Substitutions in a minibinder against an electron transfer flavoprotein domain

The starting design is a 68-residue minibinder directed at an electron transfer flavoprotein alpha subunit C-terminal domain-containing protein. Its short N-terminal strand pairs with a target strand, a loop crosses the adjacent surface, and the first of its three helices lies on a hydrophobic patch bordered by glutamates. All structures and binding effects described here are computed predictions, not measurements.

Target sequence: MSVTSTAAGPAIALMLAGAGDADAGRVSGSPSLSQVSGESLDRVRFKQLIEPDAGDVDITQSEIIIAIGRGIGGKDDIEIAEELAEVIDADIACSRPLVDAGWLPKSRQVGKSGMKVKPKLYIALGISGAPEHIEGMKDSTTIIAINSDENAPIFDVAHYGMAEDLFDVVEELIDELE

Starting binder sequence: MKKYILKPVEFEPGFFPPKTLKLIQKLVKRLAVEMGKSEEELIEIFEEEGLSGVEEALEYYEKLKAAQ

Predicted starting complex, target first:
């Protein structure tokens, strides 16, 4: 039973992208702590940071998600998204093409036939936004989309979007946030 | 022509952790610059987006205006 205790004003209600934010307060099921202090100089060994945490996260409980699509390019290029995720304590998710390629497990796949997620923030990197994917994340409170294809359907649901090279944007963000 | 999207989204102070809020604010600033938003358009966006994003982005905008 979800009780909507927020009496959002008319202007706020018109801006509300999170249609399912009824009483979004502290839903903190059983917290799964996967955070690590990422300020160490050992960041030059990216592959070691990737392996320890990749399989343990239930993304349906995540508050901040960085989702990776085909636009990331190659398997090794996933590392930059994982670096950003460490900086802001986000969990990694992906679209179906990455699961089909064997790069990430099905437990990280967002979509109608995958995981349905409702984070406070969803950052879509290189995701085109097929309807099946959008069904899995469209109720996110804030959606950021970065995709070089200006025609990608993901821009139809994004609150903040830019048709740019995701590596340029993400590298700049990491630099500025560390 | 590149596509940029900047929609108003409101959230209460403290909704996001500090680094996450900072990320959003930097993206909003980058988007505003890329979209060539006028002073009035930026004010309208900032009034609708939520308290902490609006305040910080407006301060940067005022500094940019003063440096001109």
């Amino acid at each position: 039973m979800s009780v909507t205790s927020t009496a959002a004003g008319p202007a706020i209600a018109l801006m509300l992208a999170g249609a399912g934010d009824a009483d979004a307060g502290r839903v903190s099921g059983s917290p799964s702590l996967s955070q690590v202090s990422g300020e160490s100089l050992d960041r030059v060994r990216f592959k070691q940071l990737i392996e320890p945490d990749a399989g343990d996260v239930d993304i349906t409980q995540s508050e901040i998600i960085i989702a990776i699509g085909r636009g990331i390019g190659g398997k090794d290029d996933i590392e930059i998204a994982e670096e950003l995720a460490e900086v802001i304590d986000a969990d990694i998710a992906c679209s179906r093409p990455l699961v089909d390629a064997g790069w990430l497990p099905k437990s990280r796949q967002v979509g109608k036939s995958g995981m349905k997620v409702k984070p406070k923030l969803y950052i879509a990197l290189g995701i085109s936004g097929a309807p099946e994917h959008i069904e899995g994340m469209k109720d996110s409170t804030t959606i950021i989309a970065i995709n070089s294809d200006e025609n990608a359907p993901i821009f139809d649901v994004a609150h903040y979007g830019m048709a740019e090279d995701l590596f340029d944007v993400v590298e700049e963000l990491i630099d500025e946030l560390e | 022509m590149k596509k940029y999207i900047l929609k108003p989204v409101e959230f209460e102070p403290g909704f996001f952790p500090p680094k996450t809020l900072k990320l959003i604010q930097k993206l909003v600033k980058r988007l505003a610059v890329e979209m060539g938003k006028s002073e009035e358009e930026l004010i309208e966006i900032f009034e609708e987006e939520g308290l902490s994003g609006v305040e910080e982005a407006l301060e940067y905008y005022e500094k940019l205006k003063a440096a001109q």

Mutant 1. L27V+E62K alters two helices. Binder L27, in helix 1, rests against target I144, M162 and L173, while binder E62, in helix 3, has no steady target contact. In the prediction, the pair appears to improve binding, and it becomes the running best. V27 keeps all three partners and adds target Y160, which also gains a hydrogen bond from binder E49. K62 stays off the interface. The shorter valine may seat the helix better, although the two substitutions are not tested separately.

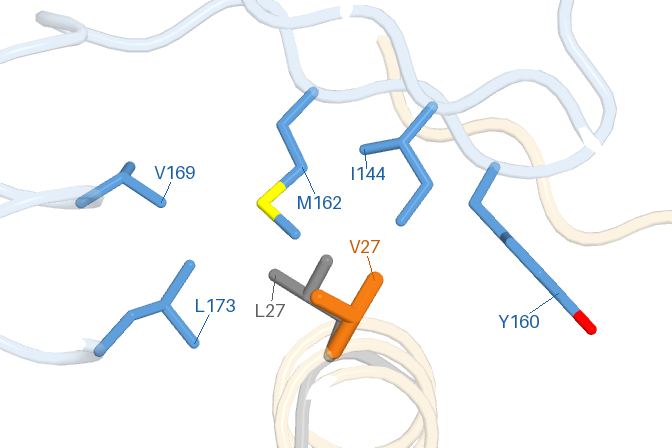
L27V among target I144, Y160, M162 and L173, with the old side chain gray, the new one orange and target residues blue. Each close-up shows one of several predicted models, with close polar atoms joined by dashes; the text goes by what most predictions agree on, which may be fewer bonds.

Mutant 2. K26R replaces a helix 1 lysine that lies against target E176. The substitution is predicted to be neutral relative to the running best and is not kept. R26 forms salt bridges with target E172 and E176 and touches target L173. Such ion pairs may repay little more than the cost of shedding water.

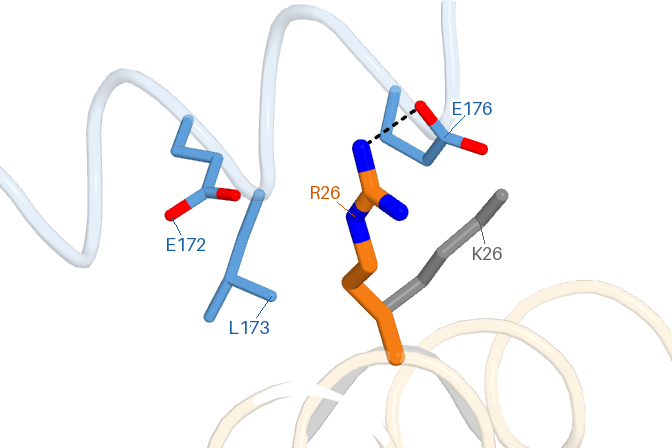
K26R beside target E172, L173 and E176.

Mutant 3. I5N+K29R changes the strand and helix 1. Binder I5 contacts target F155 and shares a backbone hydrogen bond with target G161, whereas binder K29 has no regular partner. The mutant is a weaker predicted hit than the running best and is dropped. N5 preserves the strand pairing but trades packing against target F155 for a hydrogen bond to its backbone, and R29 pairs with target E176. Lost nonpolar contact plausibly outweighs these polar gains.

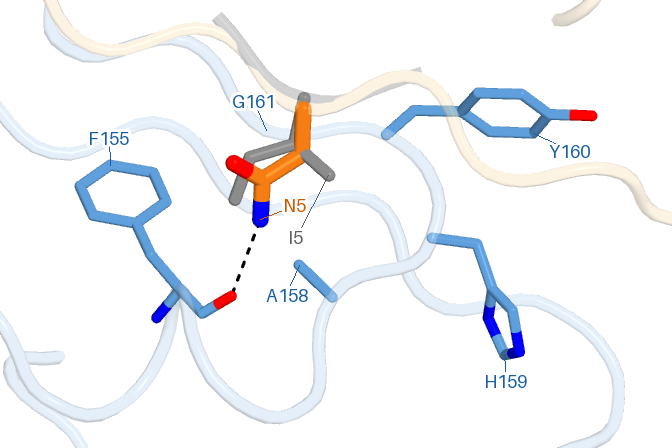
I5N with target F155, A158, H159, Y160 and G161.

Mutant 4. E34R+S52G reverses a helix 1 charge close to target E164 and trims a loop serine outside the interface. By prediction, the pair makes the binder superior to the running best, and both substitutions are carried forward. R34 forms a salt bridge with target E164, while G52 makes no lasting contact. Turning repulsion into attraction is the likely reason, though glycine could also ease the loop.

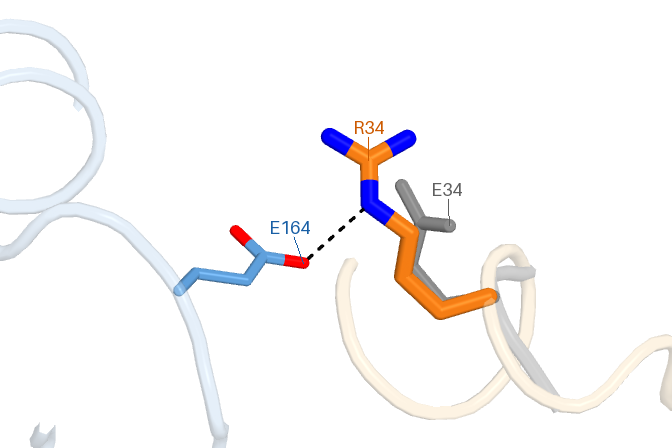
E34R next to target E164.

Mutant 5. F11H+E49Q replaces a loop phenylalanine resting on target T142 and a helix 2 glutamate that touches and hydrogen-bonds to target Y160. As modelled, the pair appears to strengthen binding, giving a new running best. H11 only grazes target T142 and Y160, and Q49 retains the glutamate's interactions. Binder K7 gains a hydrogen bond to the backbone of target A158, while binder F16 leaves target L121. These small changes do not clearly explain the gain.

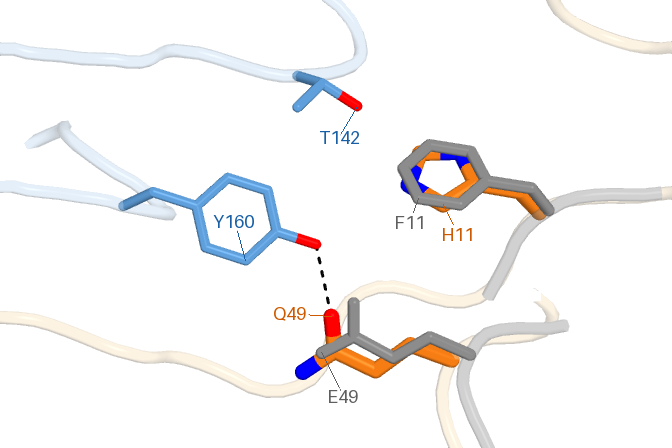
F11H+E49Q with target T142 and Y160.

Mutant 6. H11Y+F16Y places two tyrosines in the binder loop, where H11 skims target T142 and Y160 and F16 leans on target K120. The pair is computed to be detrimental relative to the running best and is discarded. Y11 hydrogen-bonds to target Y160, and Y16 to target T142 and the K120 backbone. However, binder L23 loses target L173, binder Q49 its packing with target Y160, and binder K26 its salt bridge to target E176. Accommodating the tyrosines may disturb the fit of the helices.

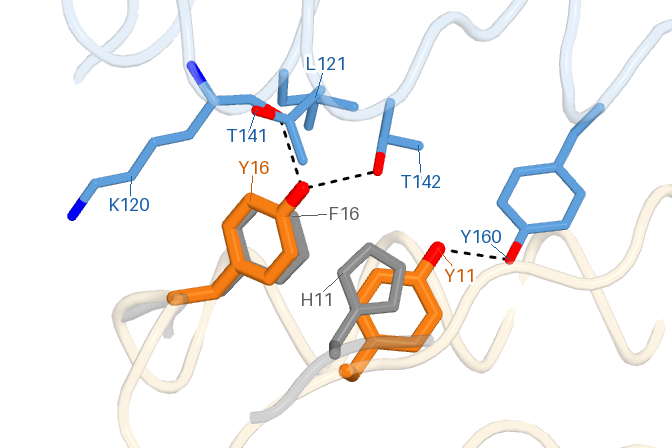
H11Y+F16Y with target K120, L121, T142 and Y160.

Mutant 7. V28E+R30W falls within helix 1. Binder V28 touches target Y160, and binder R30 lies over target M162 while bridging to E164 and E172. This binder is modelled as a weaker hit than the running best, which stands. E28 hydrogen-bonds to target Y160, and W30 contacts target M162, E164 and V169, but both salt bridges disappear. Their loss, or a carboxylate placed at a hydrophobic contact, could account for the decline.

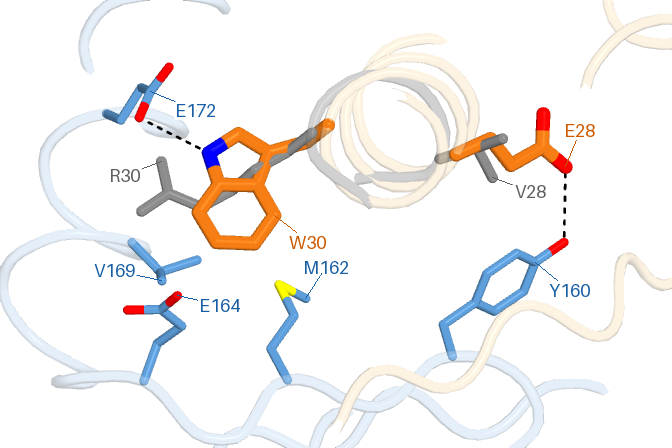
V28E+R30W with target Y160, M162, E164, V169 and E172.

Mutant 8. I5H+F15E replaces the strand isoleucine beside target F155 and G161 and a loop phenylalanine that contacts target K120 and T141, with a backbone hydrogen bond to K120. The pair is expected to leave binding on par with the running best and is not adopted. H5 keeps the isoleucine's contacts, whereas E15 scarcely reaches its neighbors. Unlike asparagine, histidine still packs against target F155, which may explain why it is tolerated.

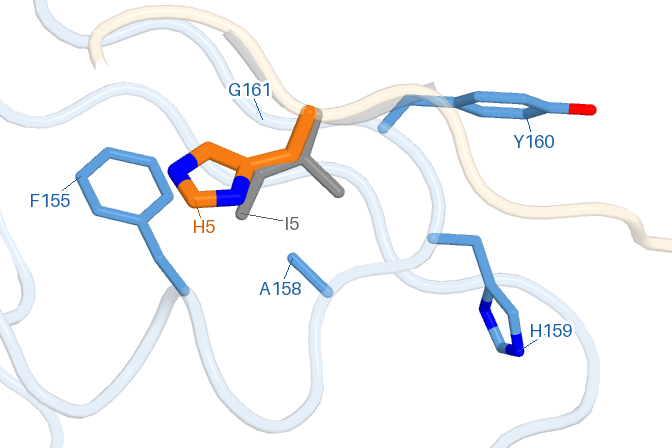
I5H with target F155, A158, H159, Y160 and G161.

Mutant 9. G53N adds a side chain at a binder loop position with no steady target contact. It appears to have no effect on predicted binding, and glycine stays. N53 does not engage the target either, and the loop presumably has room for it.

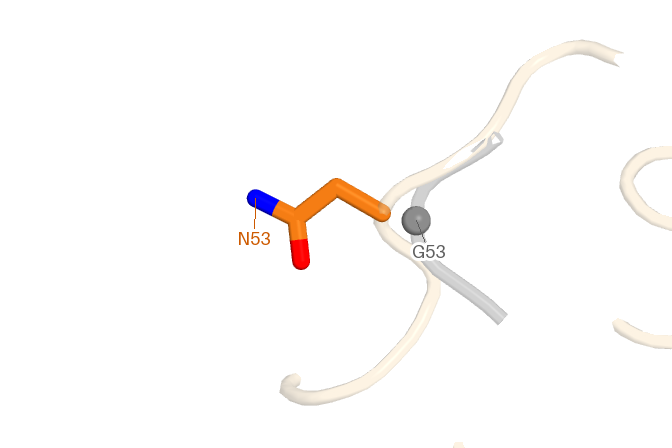
G53N, with no target residue near enough to be drawn.

Mutant 10. L23R+R34H changes two helix 1 residues. Binder L23 sits among target L84, I88, I123, L173 and L177, and binder R34 pairs with target E164. The combination is predicted to be severely detrimental relative to the running best and is rejected. The binder can no longer be placed reliably, so its new contacts are unknown. A charge in the hydrophobic pocket is the probable main cause, although losing the salt bridge at position 34 may contribute.

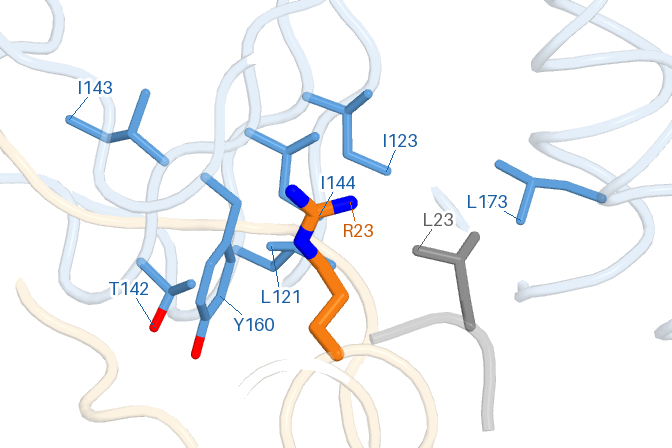
L23R laid onto the earlier design's pose, near target L121, I123, I144, Y160 and L173.

Mutant 11. V9I enlarges a binder loop residue touching target H159 and Y160. The result is a predicted hit comparable to the running best, so valine remains. I9 keeps both contacts and reaches target T142, and binder H11 gains a hydrogen bond to target Y160. Valine seemingly supplies most of the useful packing already.

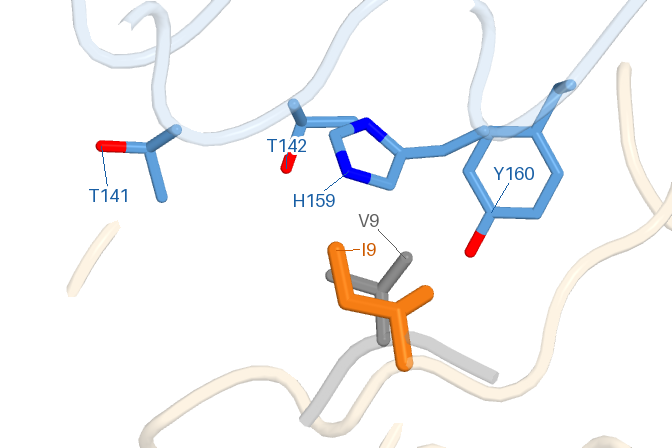
V9I with target T141, T142, H159 and Y160.

Mutant 12. K19V+K26M removes two helix 1 lysines. Binder K19 contacts target V87, and binder K26 lies along target E176 and L177, forming a salt bridge with the former. In computed binding, the pair makes the binder far inferior to the running best, and it is set aside. The pose shifts, with V19 meeting target I88, L173 and L177, and M26 meeting target M162, V169, E172 and L173. Binder residues 15 to 17 lose interactions with target K120 and I64. The new hydrophobic side chains may draw the helix into a less favorable position.

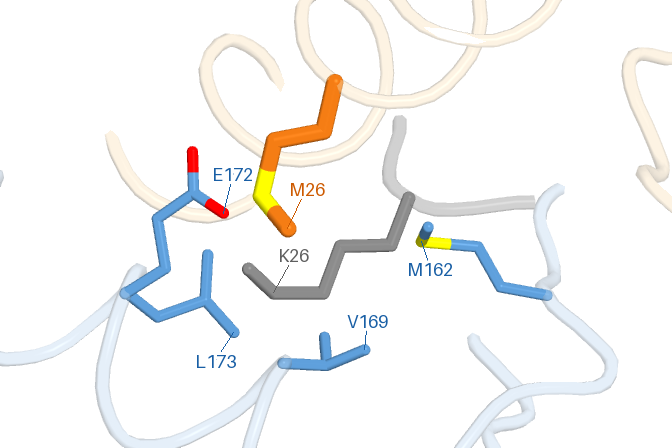
K26M with target M162, V169, E172 and L173, the old binder laid onto the new pose.

Mutant 13. V9A+Q49M affects two neighbors of target Y160. Binder V9 contacts it along with target H159, and binder Q49 hydrogen-bonds to it. The pair appears to impair modelled binding and is not retained. A9 hardly reaches the tyrosine, M49 touches it without a hydrogen bond, and binder I24 loses contact with it. A looser enclosure of target Y160 is the likely cost.

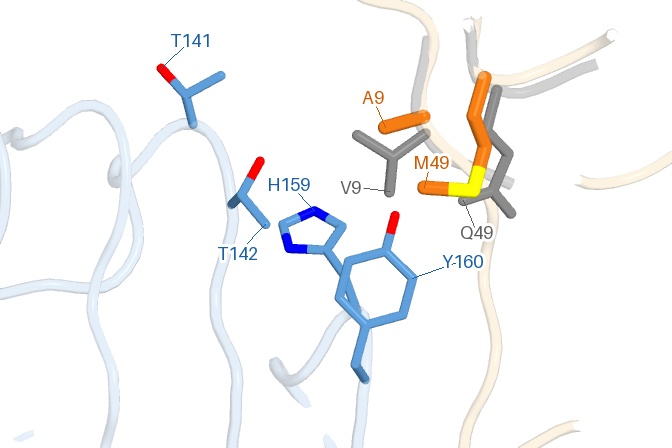
V9A+Q49M with target T141, T142, H159 and Y160.

Mutant 14. F15I replaces the binder loop ring lying against target K120 and T141. It is expected to be neutral for binding, and the running best is unchanged. I15 still touches target K120 but loses the backbone hydrogen bond to it, as well as the contact with target T141. Together with mutant 8, this suggests that the ring contributes little.

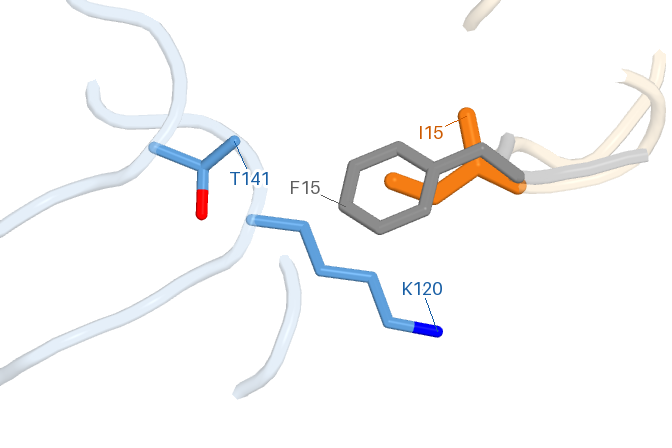
F15I beside target K120 and T141.

Mutant 15. K29T shortens a helix 1 residue that has no persistent target contact. The binder with K29T is a far stronger predicted hit than the running best and replaces it. T29 also has no steady partner. Elsewhere, binder H11 and Y60 gain hydrogen bonds to target Y160 and E172, respectively, binder F16 regains target L121, and binder K26 loses target L177. An indirect adjustment of helix packing is possible, but contacts at position 29 do not explain so large a gain.

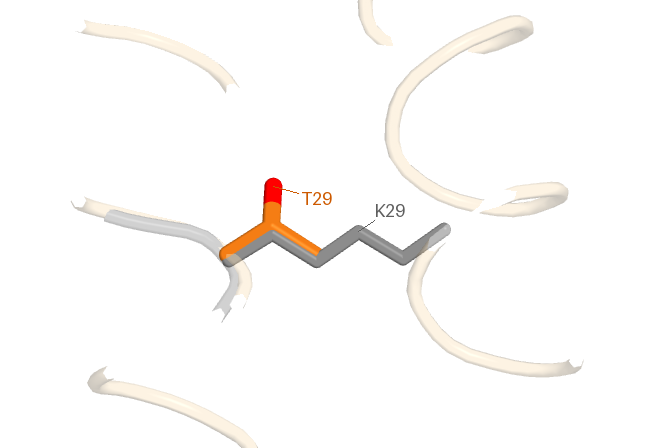
K29T, with no target residue near enough to be drawn.

The best design overall carries F11H+L27V+K29T+E34R+E49Q+S52G+E62K. It is predicted to bind far better than the starting design, and its interface is modelled with confidence.

Final binder sequence: MKKYILKPVEHEPGFFPPKTLKLIQKVVTRLAVRMGKSEEELIEIFEEQGLGGVEEALEYYKKLKAAQ

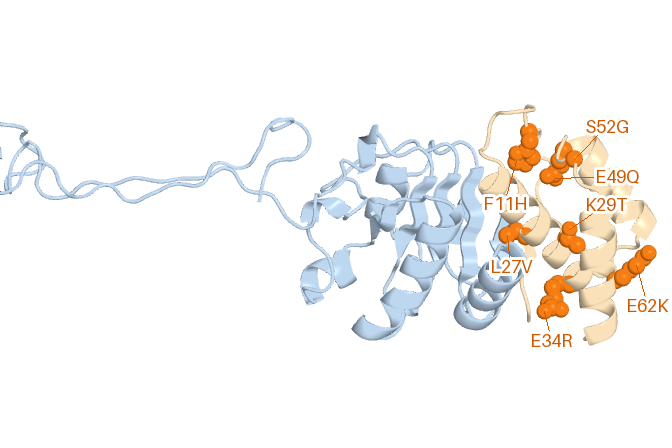
The final complex, with the target pale blue, the binder pale orange and side chains that differ from the start as orange spheres.

The predictions favor an aliphatic center on binder helix 1, with L23 in the pocket formed by target L84, I88, I123 and L177, and a compact V27 against target I144, Y160 and L173. They also favor a binder strand paired with the target backbone, with a side chain at position 5 that packs against target F155. Target Y160 is best enclosed by binder V9, I24, V28 and L31, with hydrogen bonds from H11 and Q49. The acidic rim of target E164, E172 and E176 suits positive side chains at binder positions 26, 30 and 34. Threonine is preferred to lysine at binder position 29, while positions 15 and 53 tolerate the changes tried.

The features to avoid are inferred from double mutants. They are charge at binder positions 23 or 28, hydrophobic replacements for the basic residues at 19, 26 and 30, tyrosines at 11 and 16, and reduced contact with target F155 or Y160. Extra hydrogen bonds or salt bridges alone do not reliably improve predicted binding.